# Fitting an antibody to a patchwork of charge and grease

A surface that mixes charged and oily groups poses an awkward chemical problem. Covering a hydrophobic side chain can also cut a nearby carboxylate or backbone carbonyl off from water, and that polar group then needs a new partner. The site here, a stretch of strands and loops on a nucleotidyltransferase from a Chloroflexota bacterium, was such a surface, and the binder was an antibody Fv.

Every structure and binding outcome below was computed from modeled complexes, and none was measured.

Target sequence: MTRLHTDHPLVQVETDLDGVPTLLRLNGVTHGEVGICNRWLVDDDWWREPVARHYYKLVTRDGLLCTVYLDEIRGTWHLERIFD

Starting antibody: VH: QVQLQQSDAELVKPGASVKISCKASGYDFGRQALHWVKQKPEQGLEWIGYITQKSEKAKYNEKFKGKATLTADKSSSTAYMQLNSLTSEDSAVYFCKMLVHGYWGQGTTLTVSS VL: DIVMTQSQKFMSTSLGNRVSVTCKASQNVGDNVAWFQQKPGQSPKTLIYSNFFQGSGVPDRFTGSGSGTDFTLTINNVQSEDLAEYFCQQMIPSPFTFGGGTKLEIK

The two are predicted to dock like this:
Amino acid sequence: MTRLHTDHPLVQVETDLDGVPTLLRLNGVTHGEVGICNRWLVDDDWWREPVARHYYKLVTRDGLLCTVYLDEIRGTWHLERIFD
Amino acid sequence: QVQLQQSDAELVKPGASVKISCKASGYDFGRQALHWVKQKPEQGLEWIGYITQKSEKAKYNEKFKGKATLTADKSSSTAYMQLNSLTSEDSAVYFCKMLVHGYWGQGTTLTVSS
Amino acid sequence: DIVMTQSQKFMSTSLGNRVSVTCKASQNVGDNVAWFQQKPGQSPKTLIYSNFFQGSGVPDRFTGSGSGTDFTLTINNVQSEDLAEYFCQQMIPSPFTFGGGTKLEIK
Repeated sequence: MTRLHTDHPLVQVETDLDGVPTLLRLNGVTHGEVGICNRWLVDDDWWREPVARHYYKLVTRDGLLCTVYLDEIRGTWHLERIFD
Repeated sequence: QVQLQQSDAELVKPGASVKISCKASGYDFGRQALHWVKQKPEQGLEWIGYITQKSEKAKYNEKFKGKATLTADKSSSTAYMQLNSLTSEDSAVYFCKMLVHGYWGQGTTLTVSS
Repeated sequence: DIVMTQSQKFMSTSLGNRVSVTCKASQNVGDNVAWFQQKPGQSPKTLIYSNFFQGSGVPDRFTGSGSGTDFTLTINNVQSEDLAEYFCQQMIPSPFTFGGGTKLEIK
């Protein structure tokens, strides 16, 4: 039931009016002034569990490099991974 | 500022079809699924389905398969819901909505009357 | 289908009080719950999404809590404009079902 986003915890992302991330809140810590390194779309239509995601590879001012995505169906943001 | 503007109220006869529109502004229309919800005073809110505008793929509540058809026109930033074979049970207020930032359309009242 | 149950259909309170609107899911939905406010004659407004995050322009006095199957919308310092109906919705498996609503009256 809750496995759609397995190992991808919820994260709060603020965006500009075009939906581009500007700020990331992770584990109670605010990471402002994000830079967009890359973006891509995943639109996988499996009969059981369709997936529509907009991925962003981000770098924060304090040096966090991570990938987040918007679940376009539910309107929720998720952390996919952090890079070392 | 995001706005969802729905088409005007409809008064229609049983057996007819209707097409309700929902136009988005202040947003990249293709970024989020647009959801449709039915509201009747005594039955509350029912989720009808969504459409992802970029791929134009729709997912439906089983209760509404065959009743509702969801489409989108990316060039006009407008989503549509067609309701077929109307009966009095389809009389309701219909909303479109986006979940991020919590925006709902103003609602479209459909009255199906002899 | 997951059934979302709001056991109290009506609640009454006084200005300045704290009220709790409850919602129970028939199966575990994690934190994938949203709360909506609907004033008479208006479209719903999103108050809370993902159980914890406030919607755009929503006052801090509205908070969500709980997890799994038991969820609570708390309204602190109730104001006269809080006269409305409140709905929960689960957002993880389709169909994305709503609770039956709780009408809040202000004495």

Numbering runs sequentially along each chain. Antibody residues are labeled heavy or light, and each round was built on the current lead and compared with it.

At the start, both chains gathered around the target's Glu72, Ile73 and Arg74. The heavy chain also reached the strand carrying target Leu41, while the light chain met the target's N-terminal region.

## The acidic patch and the light-chain rim

Round 1 made heavy K54R in CDR-H2, and the predicted interaction with the target was strengthened. Heavy Lys54 had only rested against target Leu41. Arginine kept that contact and added salt bridges to target Asp43 and Glu72. Since both residues are positive, the benefit probably came from arginine's longer reach and broad guanidinium group. This variant became the current lead.

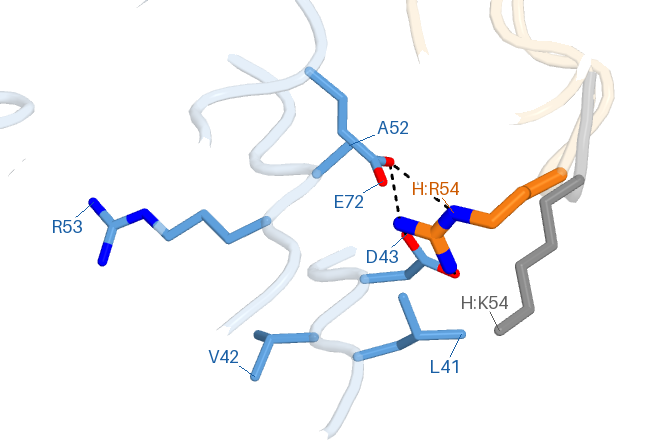
Heavy K54R near target Leu41, Asp43 and Glu72, with the old side chain gray, the new one orange and target residues blue. These views use one predicted model apiece and draw its polar contacts as dashes; some don't hold up in repeat predictions, and the text doesn't count them.

Round 2 tried light D31E in CDR-L1: no change in predicted binding. Aspartate and glutamate alike only grazed target Leu10, so the extra methylene apparently brought the acid no useful partner. The lead kept light Asp31.

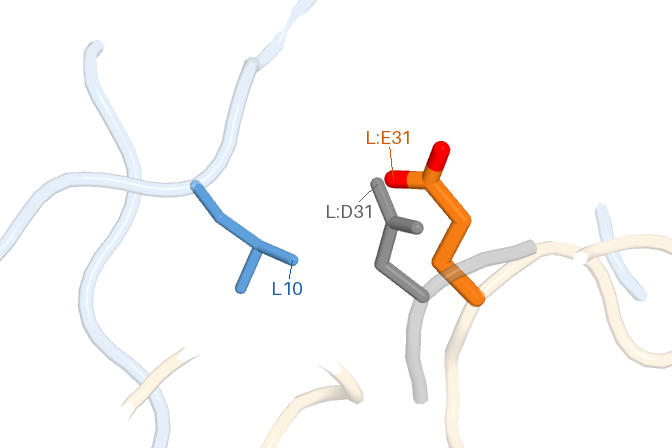
Light D31E beside target Leu10.

## The first and second heavy-chain loops

Following heavy D28N/R31Y in round 3, the antibody was predicted to bind more strongly. In CDR-H1, heavy Asp28 had lacked a steady contact, whereas asparagine lay against target Asp18 and made a backbone-to-backbone hydrogen bond with Leu17. Heavy Arg31 had hydrogen-bonded to the target's Asp18 backbone and Tyr56, but sat close to the like charge of Arg39. Tyrosine gave up those bonds and settled against target Asp18 and His54.

Each change plausibly relieved a repulsion, one between acids and the other between bases, though neither was tested alone. Both were carried forward.

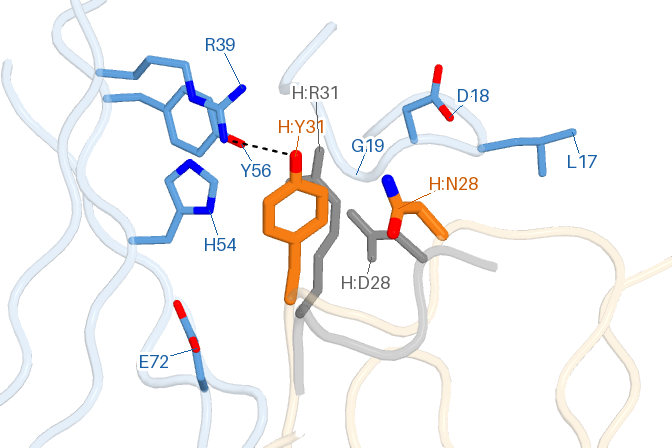
Heavy D28N/R31Y with target Leu17, Asp18, Arg39, His54 and Tyr56.

Round 4 combined heavy Y27F/Y50R/R54G/K59R and brought a large loss in predicted affinity. In the lead, heavy Tyr27 in CDR-H1 had touched target Leu17. In CDR-H2, heavy Tyr50 had covered target Ile73, heavy Arg54 had held the salt bridges, and heavy Lys59 had leaned on target Pro50.

The variant could not be placed reliably on the target, so its contacts were unknown. Removing the bridging arginine and putting a charge beside an isoleucine were both plausible causes. The whole set was dropped.

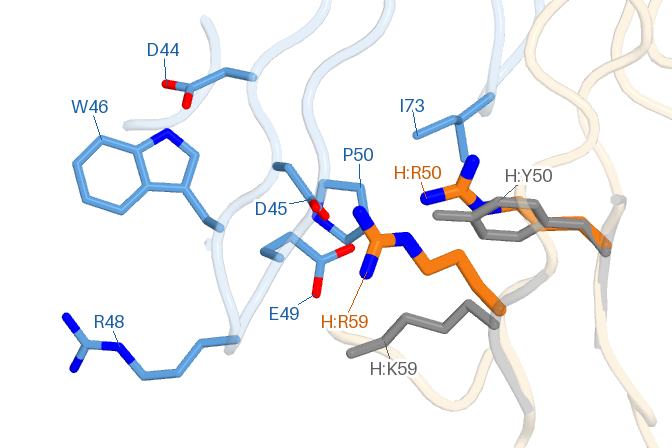
Heavy Y50R/K59R near target Asp45, Arg48, Pro50 and Ile73, with the variant laid onto the earlier design's pose.

## Around the target's Ile73 and Arg74

In round 5, heavy L99N in CDR-H3 strengthened the modeled interaction. Heavy Leu99 had sat against target Arg74. Asparagine is similar in size and kept that contact, while its amide added a hydrogen bond to the backbone of target Ile73. Satisfying a main-chain polar group, which leucine's side chain cannot do, likely explained the gain. Elsewhere, heavy His35 closed against target Ile73, and the light Ser94 backbone bonded to target Glu49. The change joined the lead.

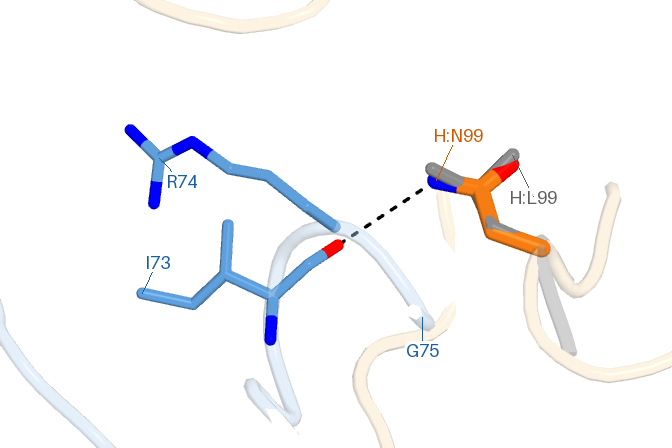
Heavy L99N alongside target Ile73, Arg74 and Gly75.

Round 6 brought together heavy Y31L/R54Q and light F53A/I92Y: a far worse binder, by prediction. Heavy Tyr31, by then hydrogen-bonded to target Arg39 and resting on Leu41 and His54, gave way to a leucine that touched Asp18 and Gly19 instead. Neutral heavy Gln54 still met target Leu41 but formed no salt bridges.

In CDR-L2, light Ala53 lost the phenylalanine's contacts with target Leu10 and Gln12. In CDR-L3, light Tyr92 still touched target Leu4 and reached Met1, Glu49 and Arg74, but lacked the isoleucine's backbone hydrogen bond to Arg74. With so much disturbed, no single change could take the blame, and none was kept.

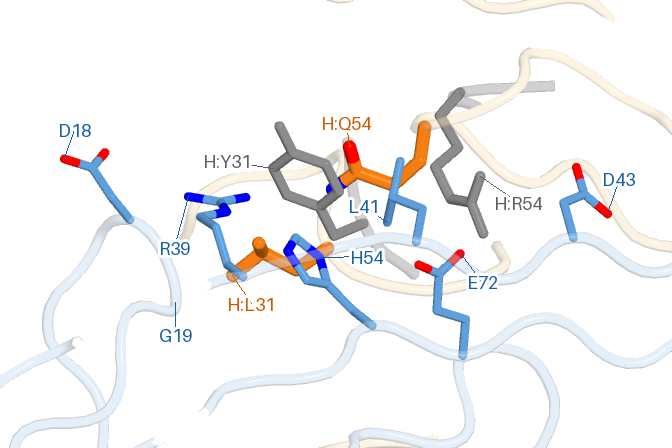
Heavy Y31L/R54Q among target Asp18, Arg39, Leu41, Asp43, His54 and Glu72.

With light I92Y alone in round 7, the antibody was expected to bind more weakly. Light Ile92 had nestled against target Leu4 while its backbone bonded to Arg74. Tyrosine lay against target Glu49 and Arg74 and did neither job. Heavy Val100 gained backbone bonds to target Ile73 and Arg74, but heavy Asn28 lost its hold on target Leu17 and Asp18. The larger ring may have shifted how the whole antibody sat. Isoleucine stayed.

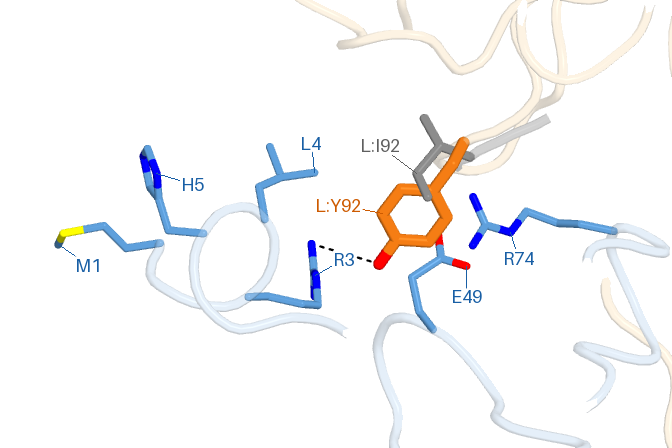
Light I92Y with target Met1, Leu4, Glu49 and Arg74.

Round 8, heavy A33S/V100P, gave a loss in predicted affinity. In CDR-H1, heavy Ser33 kept alanine's backbone bond with target Glu72, added another to that residue's backbone, and touched Ile73. In CDR-H3, heavy Pro100 retained valine's contact with target Gly75 but not with Leu70.

Next door, heavy Asn99 lost its hydrogen bond to target Ile73. Proline restricts the backbone and may have distorted the loop, although the serine could also have contributed. The pair was discarded.

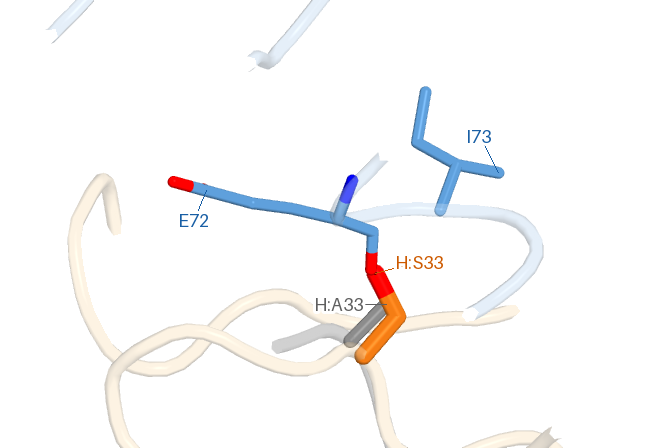
Heavy A33S next to target Glu72 and Ile73.

## The flanks of the central loop

In round 9's heavy T52L/Q53V/H101K/G102H variant, the computed interaction was strengthened. In CDR-H2, heavy Leu52 reached target Ala52, where threonine had made no steady contact. Heavy position 53 stayed unengaged as either glutamine or valine. In CDR-H3, heavy Lys101 hydrogen-bonded to target Thr15, which histidine had only brushed, and heavy His102 skimmed target Gly75, where glycine had had no lasting contact.

The added reach of leucine and lysine offered a likely, though unseparated, explanation. The gain came despite the loss of a salt bridge from heavy Lys57 to target Asp45, and all four changes entered the lead.

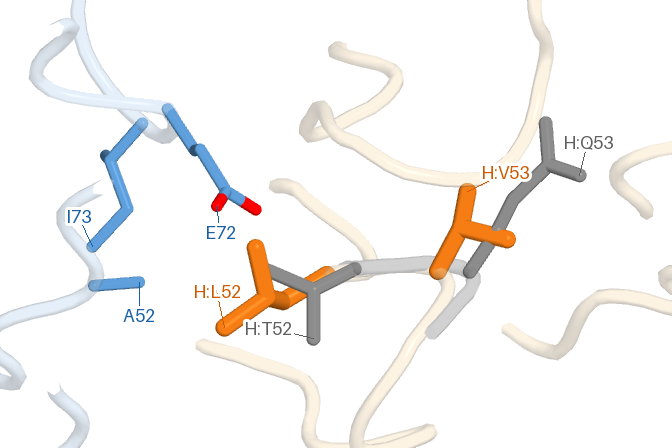
Heavy T52L/Q53V near target Ala52, Glu72 and Ile73.

Round 10 was light S94L in CDR-L3: no real change in predicted binding. Serine's hydrogen bond to target Glu49 was exchanged for a nonpolar contact with Pro50, while light Met91 and Pro93 loosened from target Arg74 and Met1, respectively. The trade seemed roughly even, and the lead kept serine.

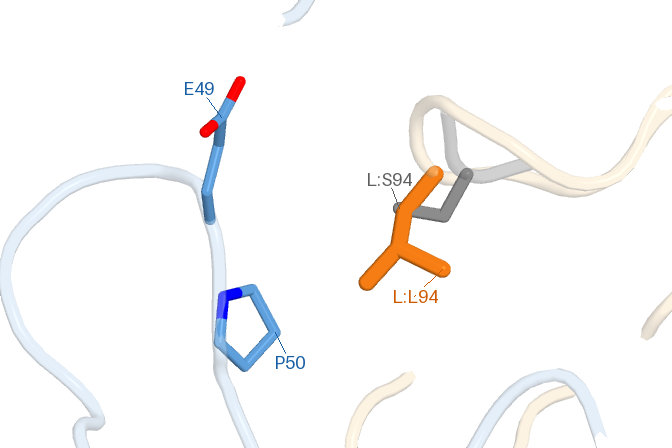
Light S94L beside target Glu49 and Pro50.

Following heavy A58T in round 11, the antibody was predicted to bind about as strongly as before. Neither residue at this CDR-H2 position engaged the target. The salt bridge from heavy Lys57 to target Asp45 returned without evident benefit, and the change was not retained.

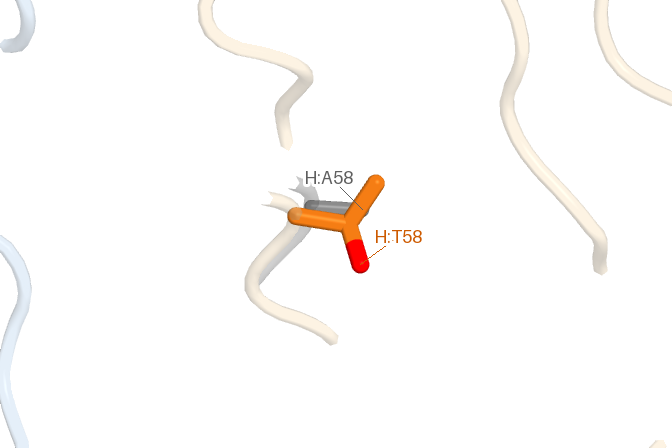
Heavy A58T, with no target residue close enough to be drawn.

Round 12, light N32L/M91I, left predicted affinity about level. In CDR-L1, light Leu32 found target Leu10, which asparagine had not steadily touched. In CDR-L3, light Ile91 reproduced methionine's side-chain contact and backbone bond with target Arg74, as might be expected when a bond belongs to the main chain. The contacts did not explain why covering Leu10 earned nothing, and the lead stood.

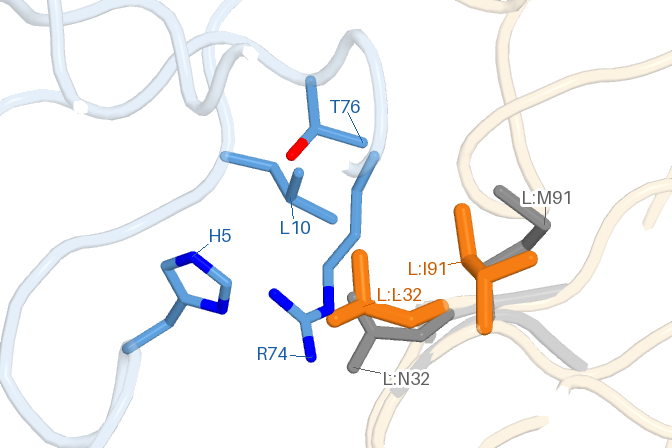
Light N32L/M91I with target Leu10 and Arg74.

## The Leu41 strand and the outer edges

In round 13, heavy R54E weakened the predicted interaction. Arginine had lain against target Leu41 and Glu72 while pairing with Asp43 and Glu72. Glutamate made no steady contact, presumably repelled by those carboxylates. New contacts from heavy Tyr50 and Leu52 to target Trp46 did not compensate, and arginine remained.

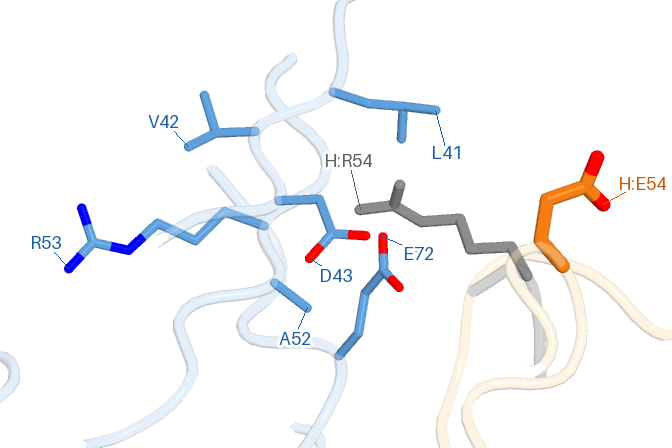
Heavy R54E near target Leu41, Asp43 and Glu72.

Round 14 tested light D31F: essentially no change in modeled binding. Even an aromatic ring only skimmed target Leu10, as aspartate had, suggesting that this position lay too far out to matter much. It was not adopted.

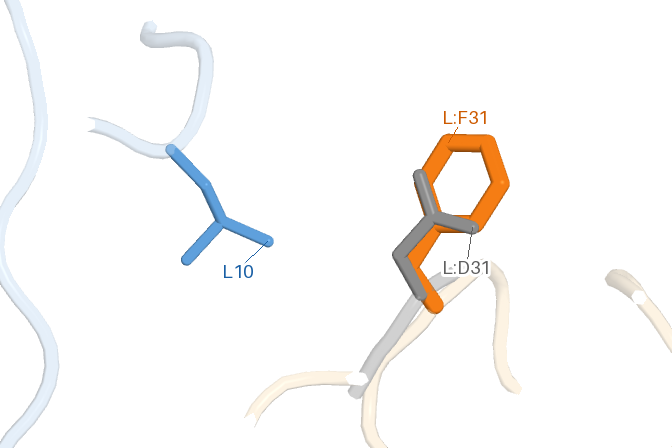
Light D31F beside target Leu10.

Following heavy K59H and light D31L in round 15, the antibody was expected to bind about as strongly as the lead. Heavy Lys59 had been hydrogen-bonded to the backbone of target Arg48, whereas histidine rested on Pro50. Light Leu31 made fuller contact with target Leu10 than aspartate had. Both positions appeared tolerant, although opposing effects could have cancelled. Neither change was kept.

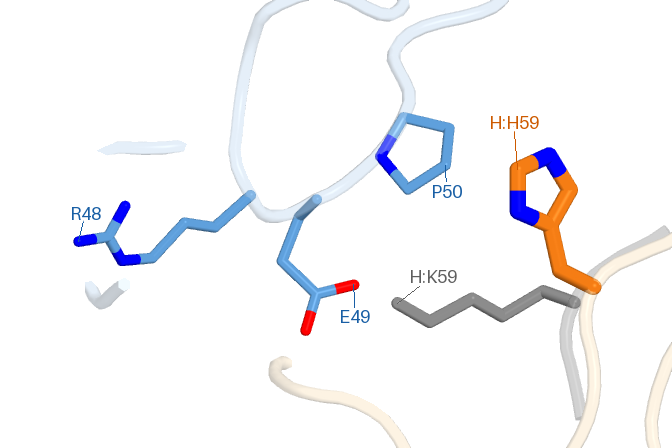
Heavy K59H near target Arg48, Glu49 and Pro50.

## The assembled interface

The best design was the lead from round 9, carrying heavy D28N/R31Y/T52L/Q53V/K54R/L99N/H101K/G102H and the original light chain. It was predicted to bind far better than the starting antibody, with a confidently modeled interface.

Final antibody: VH: QVQLQQSDAELVKPGASVKISCKASGYNFGYQALHWVKQKPEQGLEWIGYILVRSEKAKYNEKFKGKATLTADKSSSTAYMQLNSLTSEDSAVYFCKMNVKHYWGQGTTLTVSS VL: DIVMTQSQKFMSTSLGNRVSVTCKASQNVGDNVAWFQQKPGQSPKTLIYSNFFQGSGVPDRFTGSGSGTDFTLTINNVQSEDLAEYFCQQMIPSPFTFGGGTKLEIK

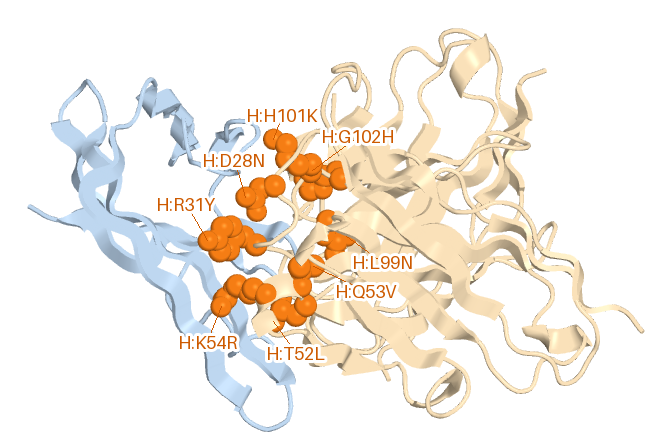
The whole final complex, with the target pale blue, the antibody pale orange and side chains that differ from the start as orange spheres.

## What this target wants

The predictions favor a binder that encloses the target's Glu72 to Arg74 loop and satisfies its backbone. Heavy Ala33, His35 and Asn99 and light Met91 and Ile92 supplied the hydrogen bonds, while the rings of heavy Tyr50 and light Phe96 covered target Ile73. The clearest single preferences were a small amide at heavy 99, isoleucine over tyrosine at light 92, and arginine at heavy 54 to span target Asp43 and Glu72.

With support only from grouped changes, they also favor neutral asparagine at heavy 28, tyrosine at heavy 31, leucine at heavy 52 and lysine at heavy 101. They argue against an acid at heavy 54 and, less firmly, against removing its charge or placing proline at heavy 100. Extra hydrophobic bulk at light 31, 32 and 94 brought no predicted gain, so an oily neighbor on the rim was not reason enough to add it.